The target was a helix-turn-helix domain containing protein from Microbacterium.

Target sequence: MDVKQVALPRATIQALIDGYHAGESTYRLAERFGILRNTVRDALRRHGVAVSGAKVQLLSEDDKAEIRERRQLGETIAALAYDFAVSPITIRRALR

Starting antibody Fv, with each chain numbered sequentially: VH: QVQLQESGPGLVAPSQSLSITCTVSGFSLTDFRLNWVRQPPGKGLEWLGMIRHKDITNYNSALKSRLSISKDNSKSQVFLKMNSLHTDDTARYYCARNTSLRRIYWGQGTTVTVSS VL: DIVLTQSPASLSASVGETVTITCRASGNIKNRLAWYQQKQGKSPQLLVYYANKLADGVPSRFSGSGSGTQYSLKINSLQPDDFGSYYCQHTSPISTFGGGTKLEIK

All structures and effects on binding described here were computational predictions, and none came from an experiment.

The first mutant carried light-chain P93A, and its predicted effect was neutral. Pro93 had rested against target Asp83, whereas alanine hydrogen-bonded to it through the backbone. Light-chain Ser92 also gained a bond to Asp83, but heavy-chain hydrogen bonds to target Ser60, Asp62 and Glu69 were lost, perhaps offsetting the gains. The starting design remained the incumbent, the best so far.

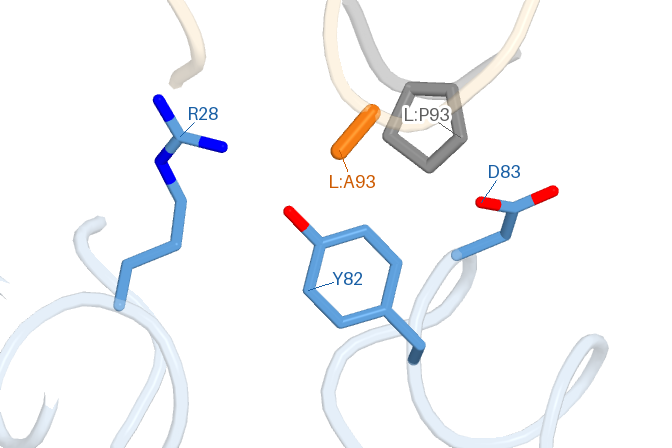
Light-chain P93A is shown near target Arg28, Tyr82 and Asp83, with the old side chain gray, the new one orange and target residues blue. The close-ups each come from a single predicted structure, whose polar contacts are dashed; the description keeps to bonds found in a majority of the models.

Light-chain Y50G and P93N together weakened the modelled interaction and were dropped. Tyr50 had lain against target Leu73 and Glu75 and hydrogen-bonded to the latter, while Pro93 had met target Asp83. The mutant could not be placed reliably on the target. Loss of the tyrosine ring was a plausible cause, but the substitutions were not tested separately.

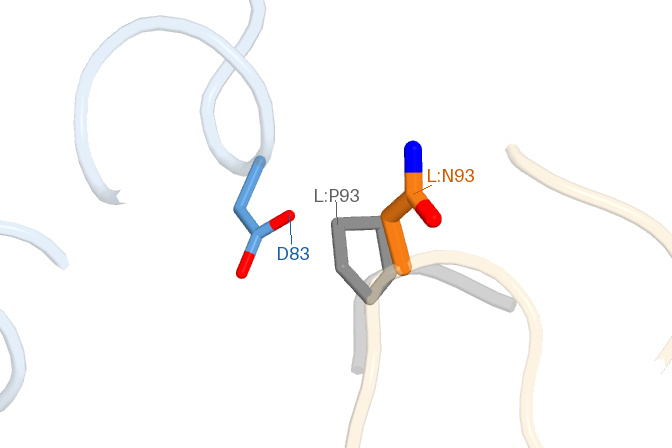
Light-chain P93N is overlaid on the incumbent's pose beside target Asp83.

Light-chain S92Y left the modelled interaction about as strong as before. Serine had only grazed target Asp83, whereas tyrosine reached target Phe84 and hydrogen-bonded to Asp63. The losses included a salt bridge from heavy-chain Arg33 to target Asp62, so contacts appeared to have been traded. Serine was retained.

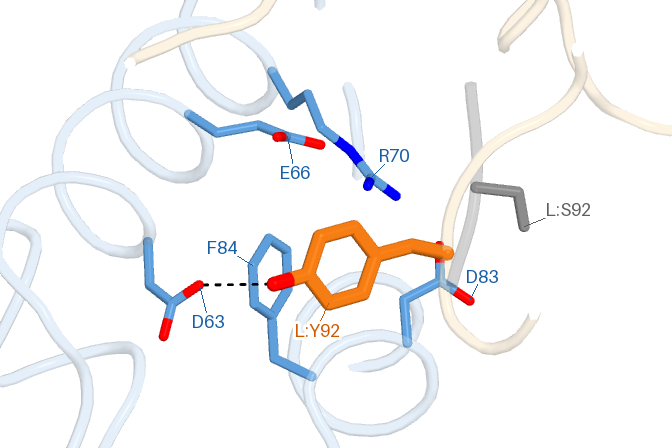
Light-chain S92Y is shown with target Asp63, Glu66, Arg70, Asp83 and Phe84.

For heavy-chain T30S, the predicted effect was neutral. Both residues only skirted target Ser60, suggesting that the threonine methyl group contributed little. Some backbone hydrogen bonds shifted elsewhere, and the incumbent stood.

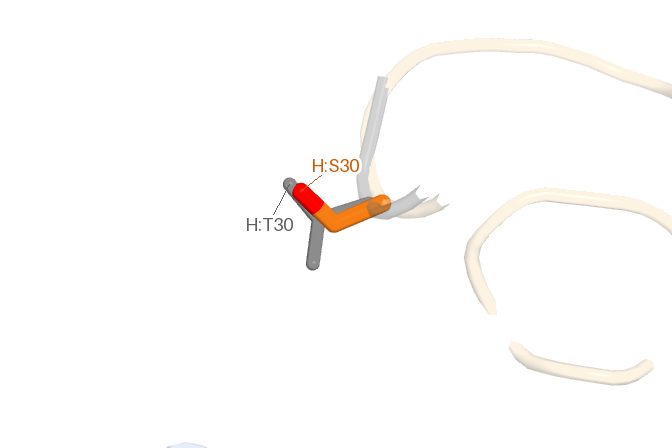
Heavy-chain T30S is shown with no target residue close enough to draw.

Heavy-chain N98P strengthened the modelled interaction, and this mutant became the incumbent. Like asparagine, proline made only marginal contact with target Asp62, and hydrogen bonds were lost elsewhere, so the contacts did not explain the gain. Proline restricts backbone motion and may have favored a suitable shape of the CDR-H3 loop.

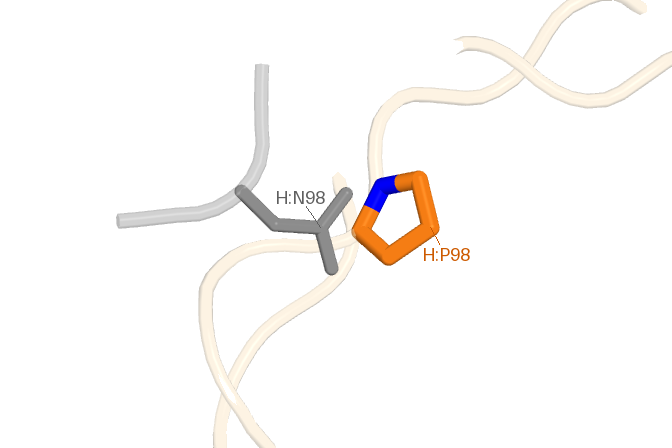
Heavy-chain N98P is shown without target residues, none being within drawing range.

With heavy-chain S100G, the predicted effect was positive, and glycine was carried forward alongside Pro98. In the incumbent, Ser100 had hydrogen-bonded to target Asp62 through its backbone. Glycine preserved that bond, while heavy-chain Arg52 gained packing against target Phe84. Removing the side chain may have let the loop settle more comfortably against the target helix.

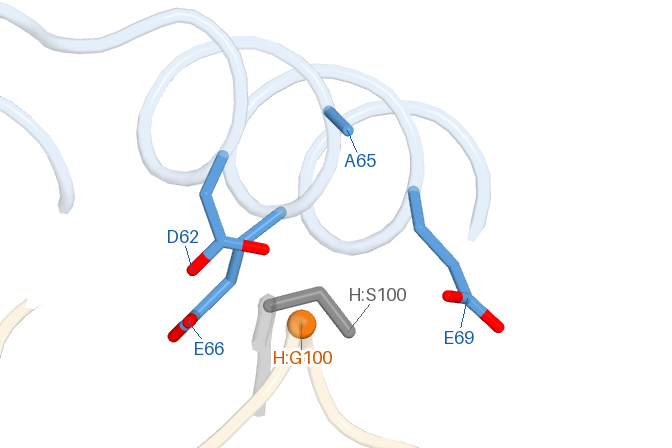
Heavy-chain S100G is shown facing target Asp62, Ala65, Glu66 and Glu69.

Heavy-chain G100D made the modelled interaction much weaker and was discarded. Aspartate touched target Ala65 but lost the backbone bond to Asp62 and placed a negative charge near Glu69. Heavy-chain Phe32 also lost its packing against target Asp62. Repulsion from this acidic helix probably disturbed the surrounding interface.

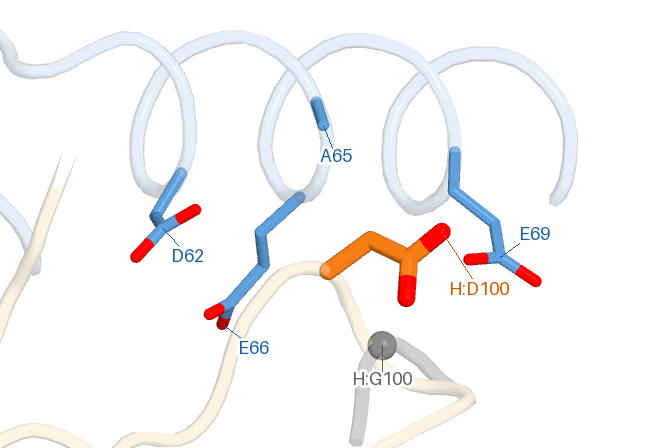
Heavy-chain G100D is shown beside target Asp62, Ala65, Glu66 and Glu69.

Light-chain R32K had no appreciable predicted effect and was not adopted. Arginine had formed salt bridges with target Glu75 and Asp83. Lysine kept the bridge to Asp83 and simply lay against Glu75, and both residues sat near the like-charged target Arg70. Either positive side chain therefore seemed adequate for this mostly acidic patch.

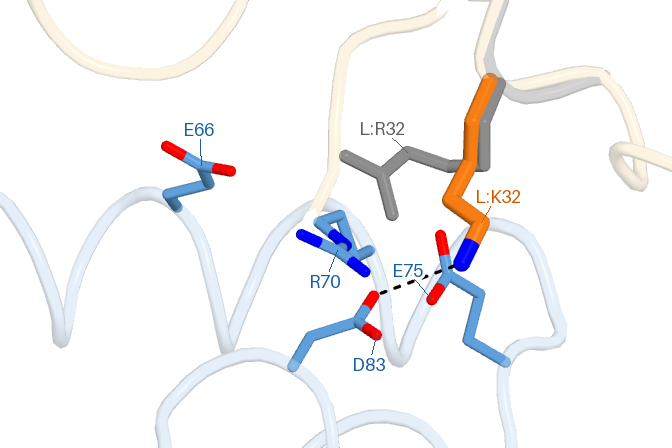
Light-chain R32K is shown among target Glu66, Arg70, Glu75 and Asp83.

After light-chain Y50W, the modelled interaction was essentially unchanged. Tryptophan still covered target Leu73 and Glu75 and extended to Arg70, but it lacked tyrosine's hydrogen bond to Glu75. Broader packing may have compensated for the missing bond. Tyrosine stayed in place.

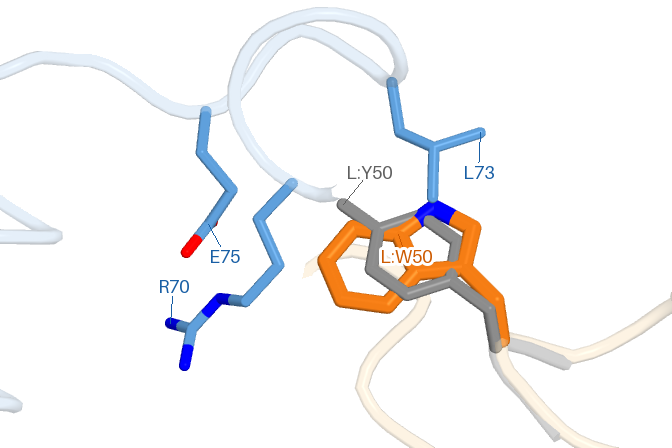
Light-chain Y50W is shown against target Arg70, Leu73 and Glu75.

The light-chain Y50R mutant had a strongly negative predicted effect and was rejected. Its placement on the target was too uncertain for contacts to be assigned. Although arginine could in principle pair with target Glu75, a flexible, charged side chain was probably a poor replacement for the ring over Leu73, and target Arg70 may have repelled it.

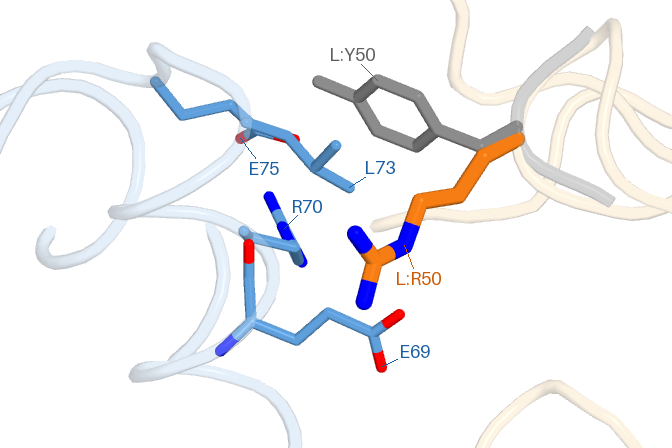
Light-chain Y50R is overlaid on the incumbent's pose near target Glu69, Arg70, Leu73 and Glu75.

Combining heavy-chain P98Y with light-chain Y50W weakened the modelled interaction, so neither was kept. Trp50 maintained packing with target Leu73 and Glu75 without the hydrogen bond, and Tyr98, like proline, scarcely reached target Asp62. Because Y50W alone had been neutral, replacing the proline was the likelier cause, possibly through a change in loop shape.

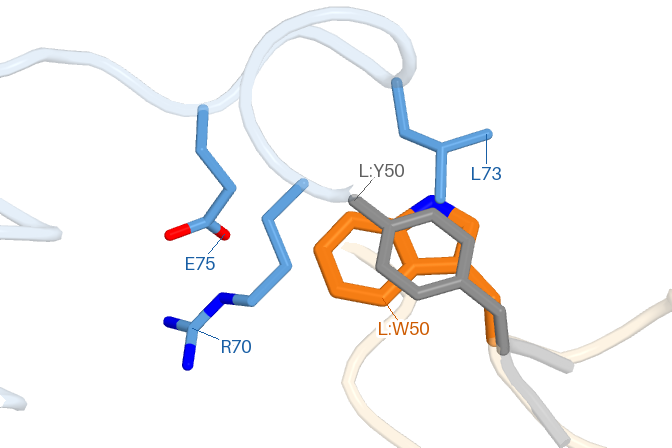
Light-chain Y50W in the double mutant is shown with target Arg70, Leu73 and Glu75.

Heavy-chain F32Y and K54V jointly had a positive predicted effect, and both entered the incumbent. Tyr32 leaned on target Asp62 as phenylalanine had, while Val54, like lysine, stayed at the fringe near target Gln57. The clearer changes lay elsewhere: heavy-chain Arg52 gained a salt bridge to target Asp63 and a hydrogen bond to the backbone of Leu58, while heavy-chain Arg33 lost its bridge to target Asp62. The benefit may thus have been indirect, and it could not be assigned to either substitution alone.

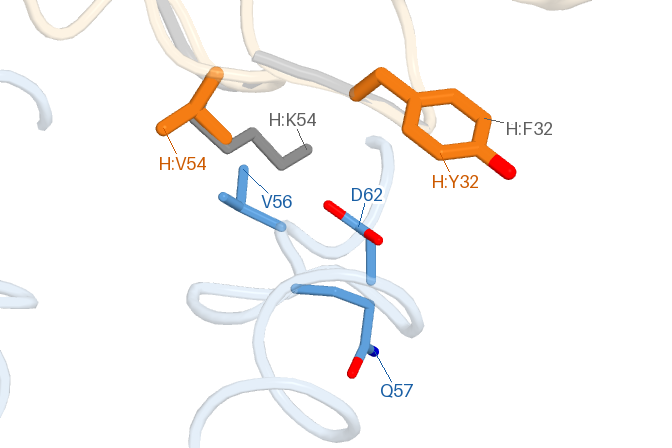
Heavy-chain F32Y and K54V are shown with target Val56, Gln57 and Asp62.

When heavy-chain T99Y and G100Y were introduced together, the modelled interaction became weaker. Position 99 remained in only glancing contact with target Asp62. Tyr100 kept glycine's backbone bond to Asp62 and added packing against that residue and target Ala65, so the contacts offered no clear explanation. Adjacent bulky rings may have strained the loop, though their individual roles were unresolved. The incumbent was retained.

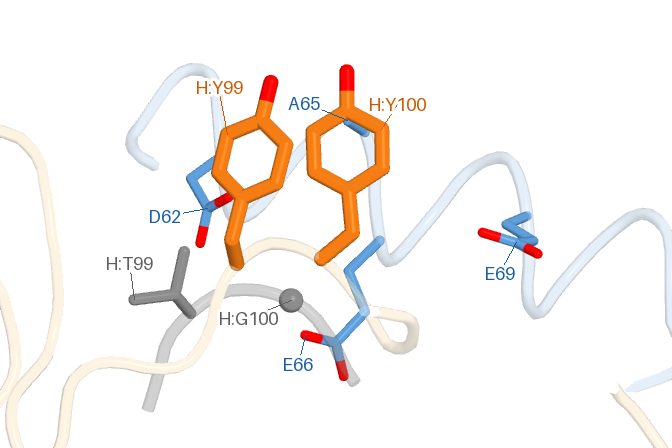
Heavy-chain T99Y and G100Y are shown near target Asp62, Ala65, Glu66 and Glu69.

The predicted effect of heavy-chain Y59Q was negligible. Neither residue made persistent contact with the target, consistent with a position outside the interface, and the substitution was not carried forward.

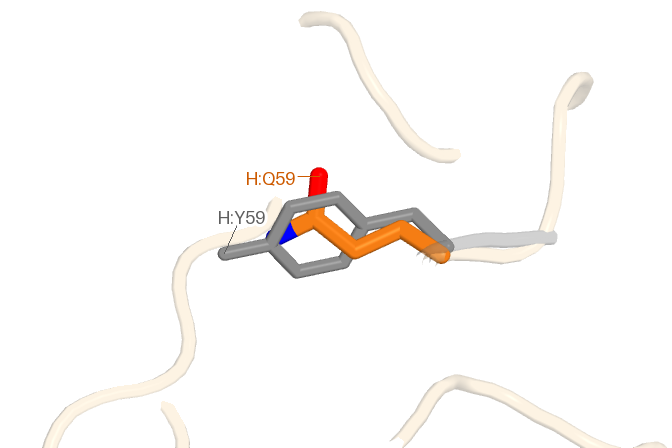
Heavy-chain Y59Q is shown with no target residue near enough to include.

Heavy-chain H53R produced a weaker modelled interaction, and histidine was kept. Arginine preserved the hydrogen bond to the backbone of target Gln57 and the packing against Leu59 and Ser60, and it added a bond to the Leu58 backbone. However, neighboring heavy-chain Arg52 lost its own bonds to target Leu58 and Phe84 and its salt bridge to Asp63, gaining a bond to the Asp83 backbone instead. The longer, charged side chain may have displaced its neighbor from a more useful arrangement.

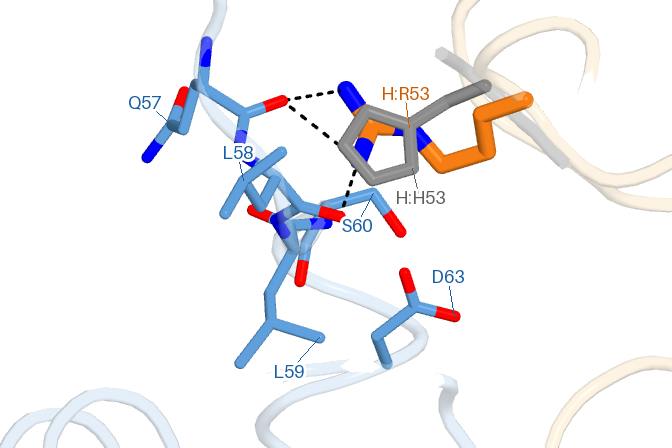
Heavy-chain H53R is shown alongside target Gln57, Leu58, Leu59, Ser60 and Asp63.

For light-chain Y50D paired with S92R, the predicted effect was strongly negative, and both were discarded. Asp50 still touched target Leu73 but lost tyrosine's packing and hydrogen bond with Glu75. Arg92 reached further than serine, meeting target Phe84 and bonding to the Asp83 backbone, but it brought a positive charge close to target Arg70. The missing ring, charge repulsion or both could have been responsible.

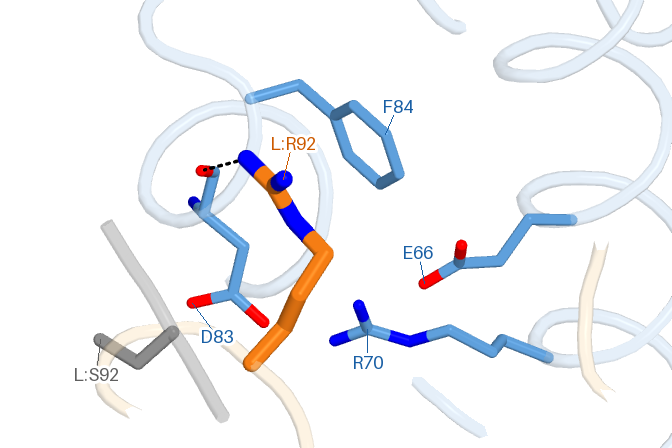
Light-chain S92R is shown with target Glu66, Arg70, Asp83 and Phe84.

The best design overall carried heavy-chain F32Y, K54V, N98P and S100G, with the light chain unchanged. Its modelled interaction was much stronger than that of the starting design, and its interface was predicted with moderate confidence.

Final design: VH: QVQLQESGPGLVAPSQSLSITCTVSGFSLTDYRLNWVRQPPGKGLEWLGMIRHVDITNYNSALKSRLSISKDNSKSQVFLKMNSLHTDDTARYYCARPTGLRRIYWGQGTTVTVSS VL: DIVLTQSPASLSASVGETVTITCRASGNIKNRLAWYQQKQGKSPQLLVYYANKLADGVPSRFSGSGSGTQYSLKINSLQPDDFGSYYCQHTSPISTFGGGTKLEIK

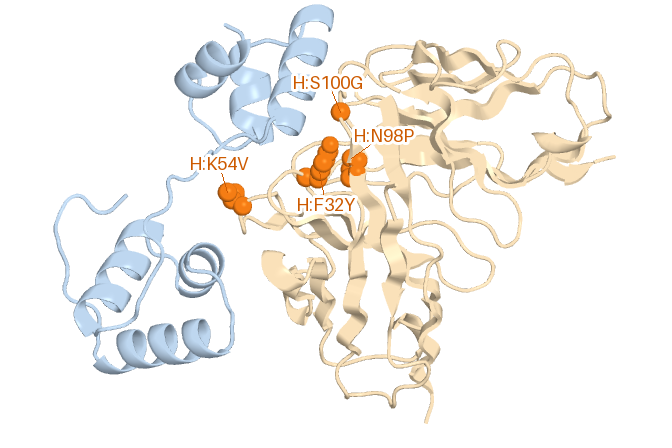
The final complex is shown with the target pale blue, the binder pale orange and the side chains that differ from the start as orange spheres.

Taken together, the predictions favored a binder that met this target's acidic residues with well-placed positive charges. Heavy-chain Arg33 paired with target Asp63 and Glu66, heavy-chain Arg52 with Asp63, heavy-chain Arg102 with Glu69, and light-chain Arg32, for which lysine also served, with Asp83. Around these bridges, heavy-chain His53 lay along the target loop from Gln57 to Ser60, heavy-chain Tyr32 rested on Asp62, and heavy-chain Leu101 covered Glu66, Glu69 and Arg70.

The predictions also favored an aromatic residue, tyrosine or tryptophan, at light-chain position 50 over target Leu73 and Glu75. In the heavy chain they favored proline at 98, glycine at 100 and the pairing of Tyr32 with Val54, although none added a substantial contact of its own. They disfavored an acidic residue at heavy-chain position 100 near target Glu69, tyrosines at both 99 and 100, arginine at heavy-chain position 53, and every mutant that lacked the aromatic ring at light-chain position 50.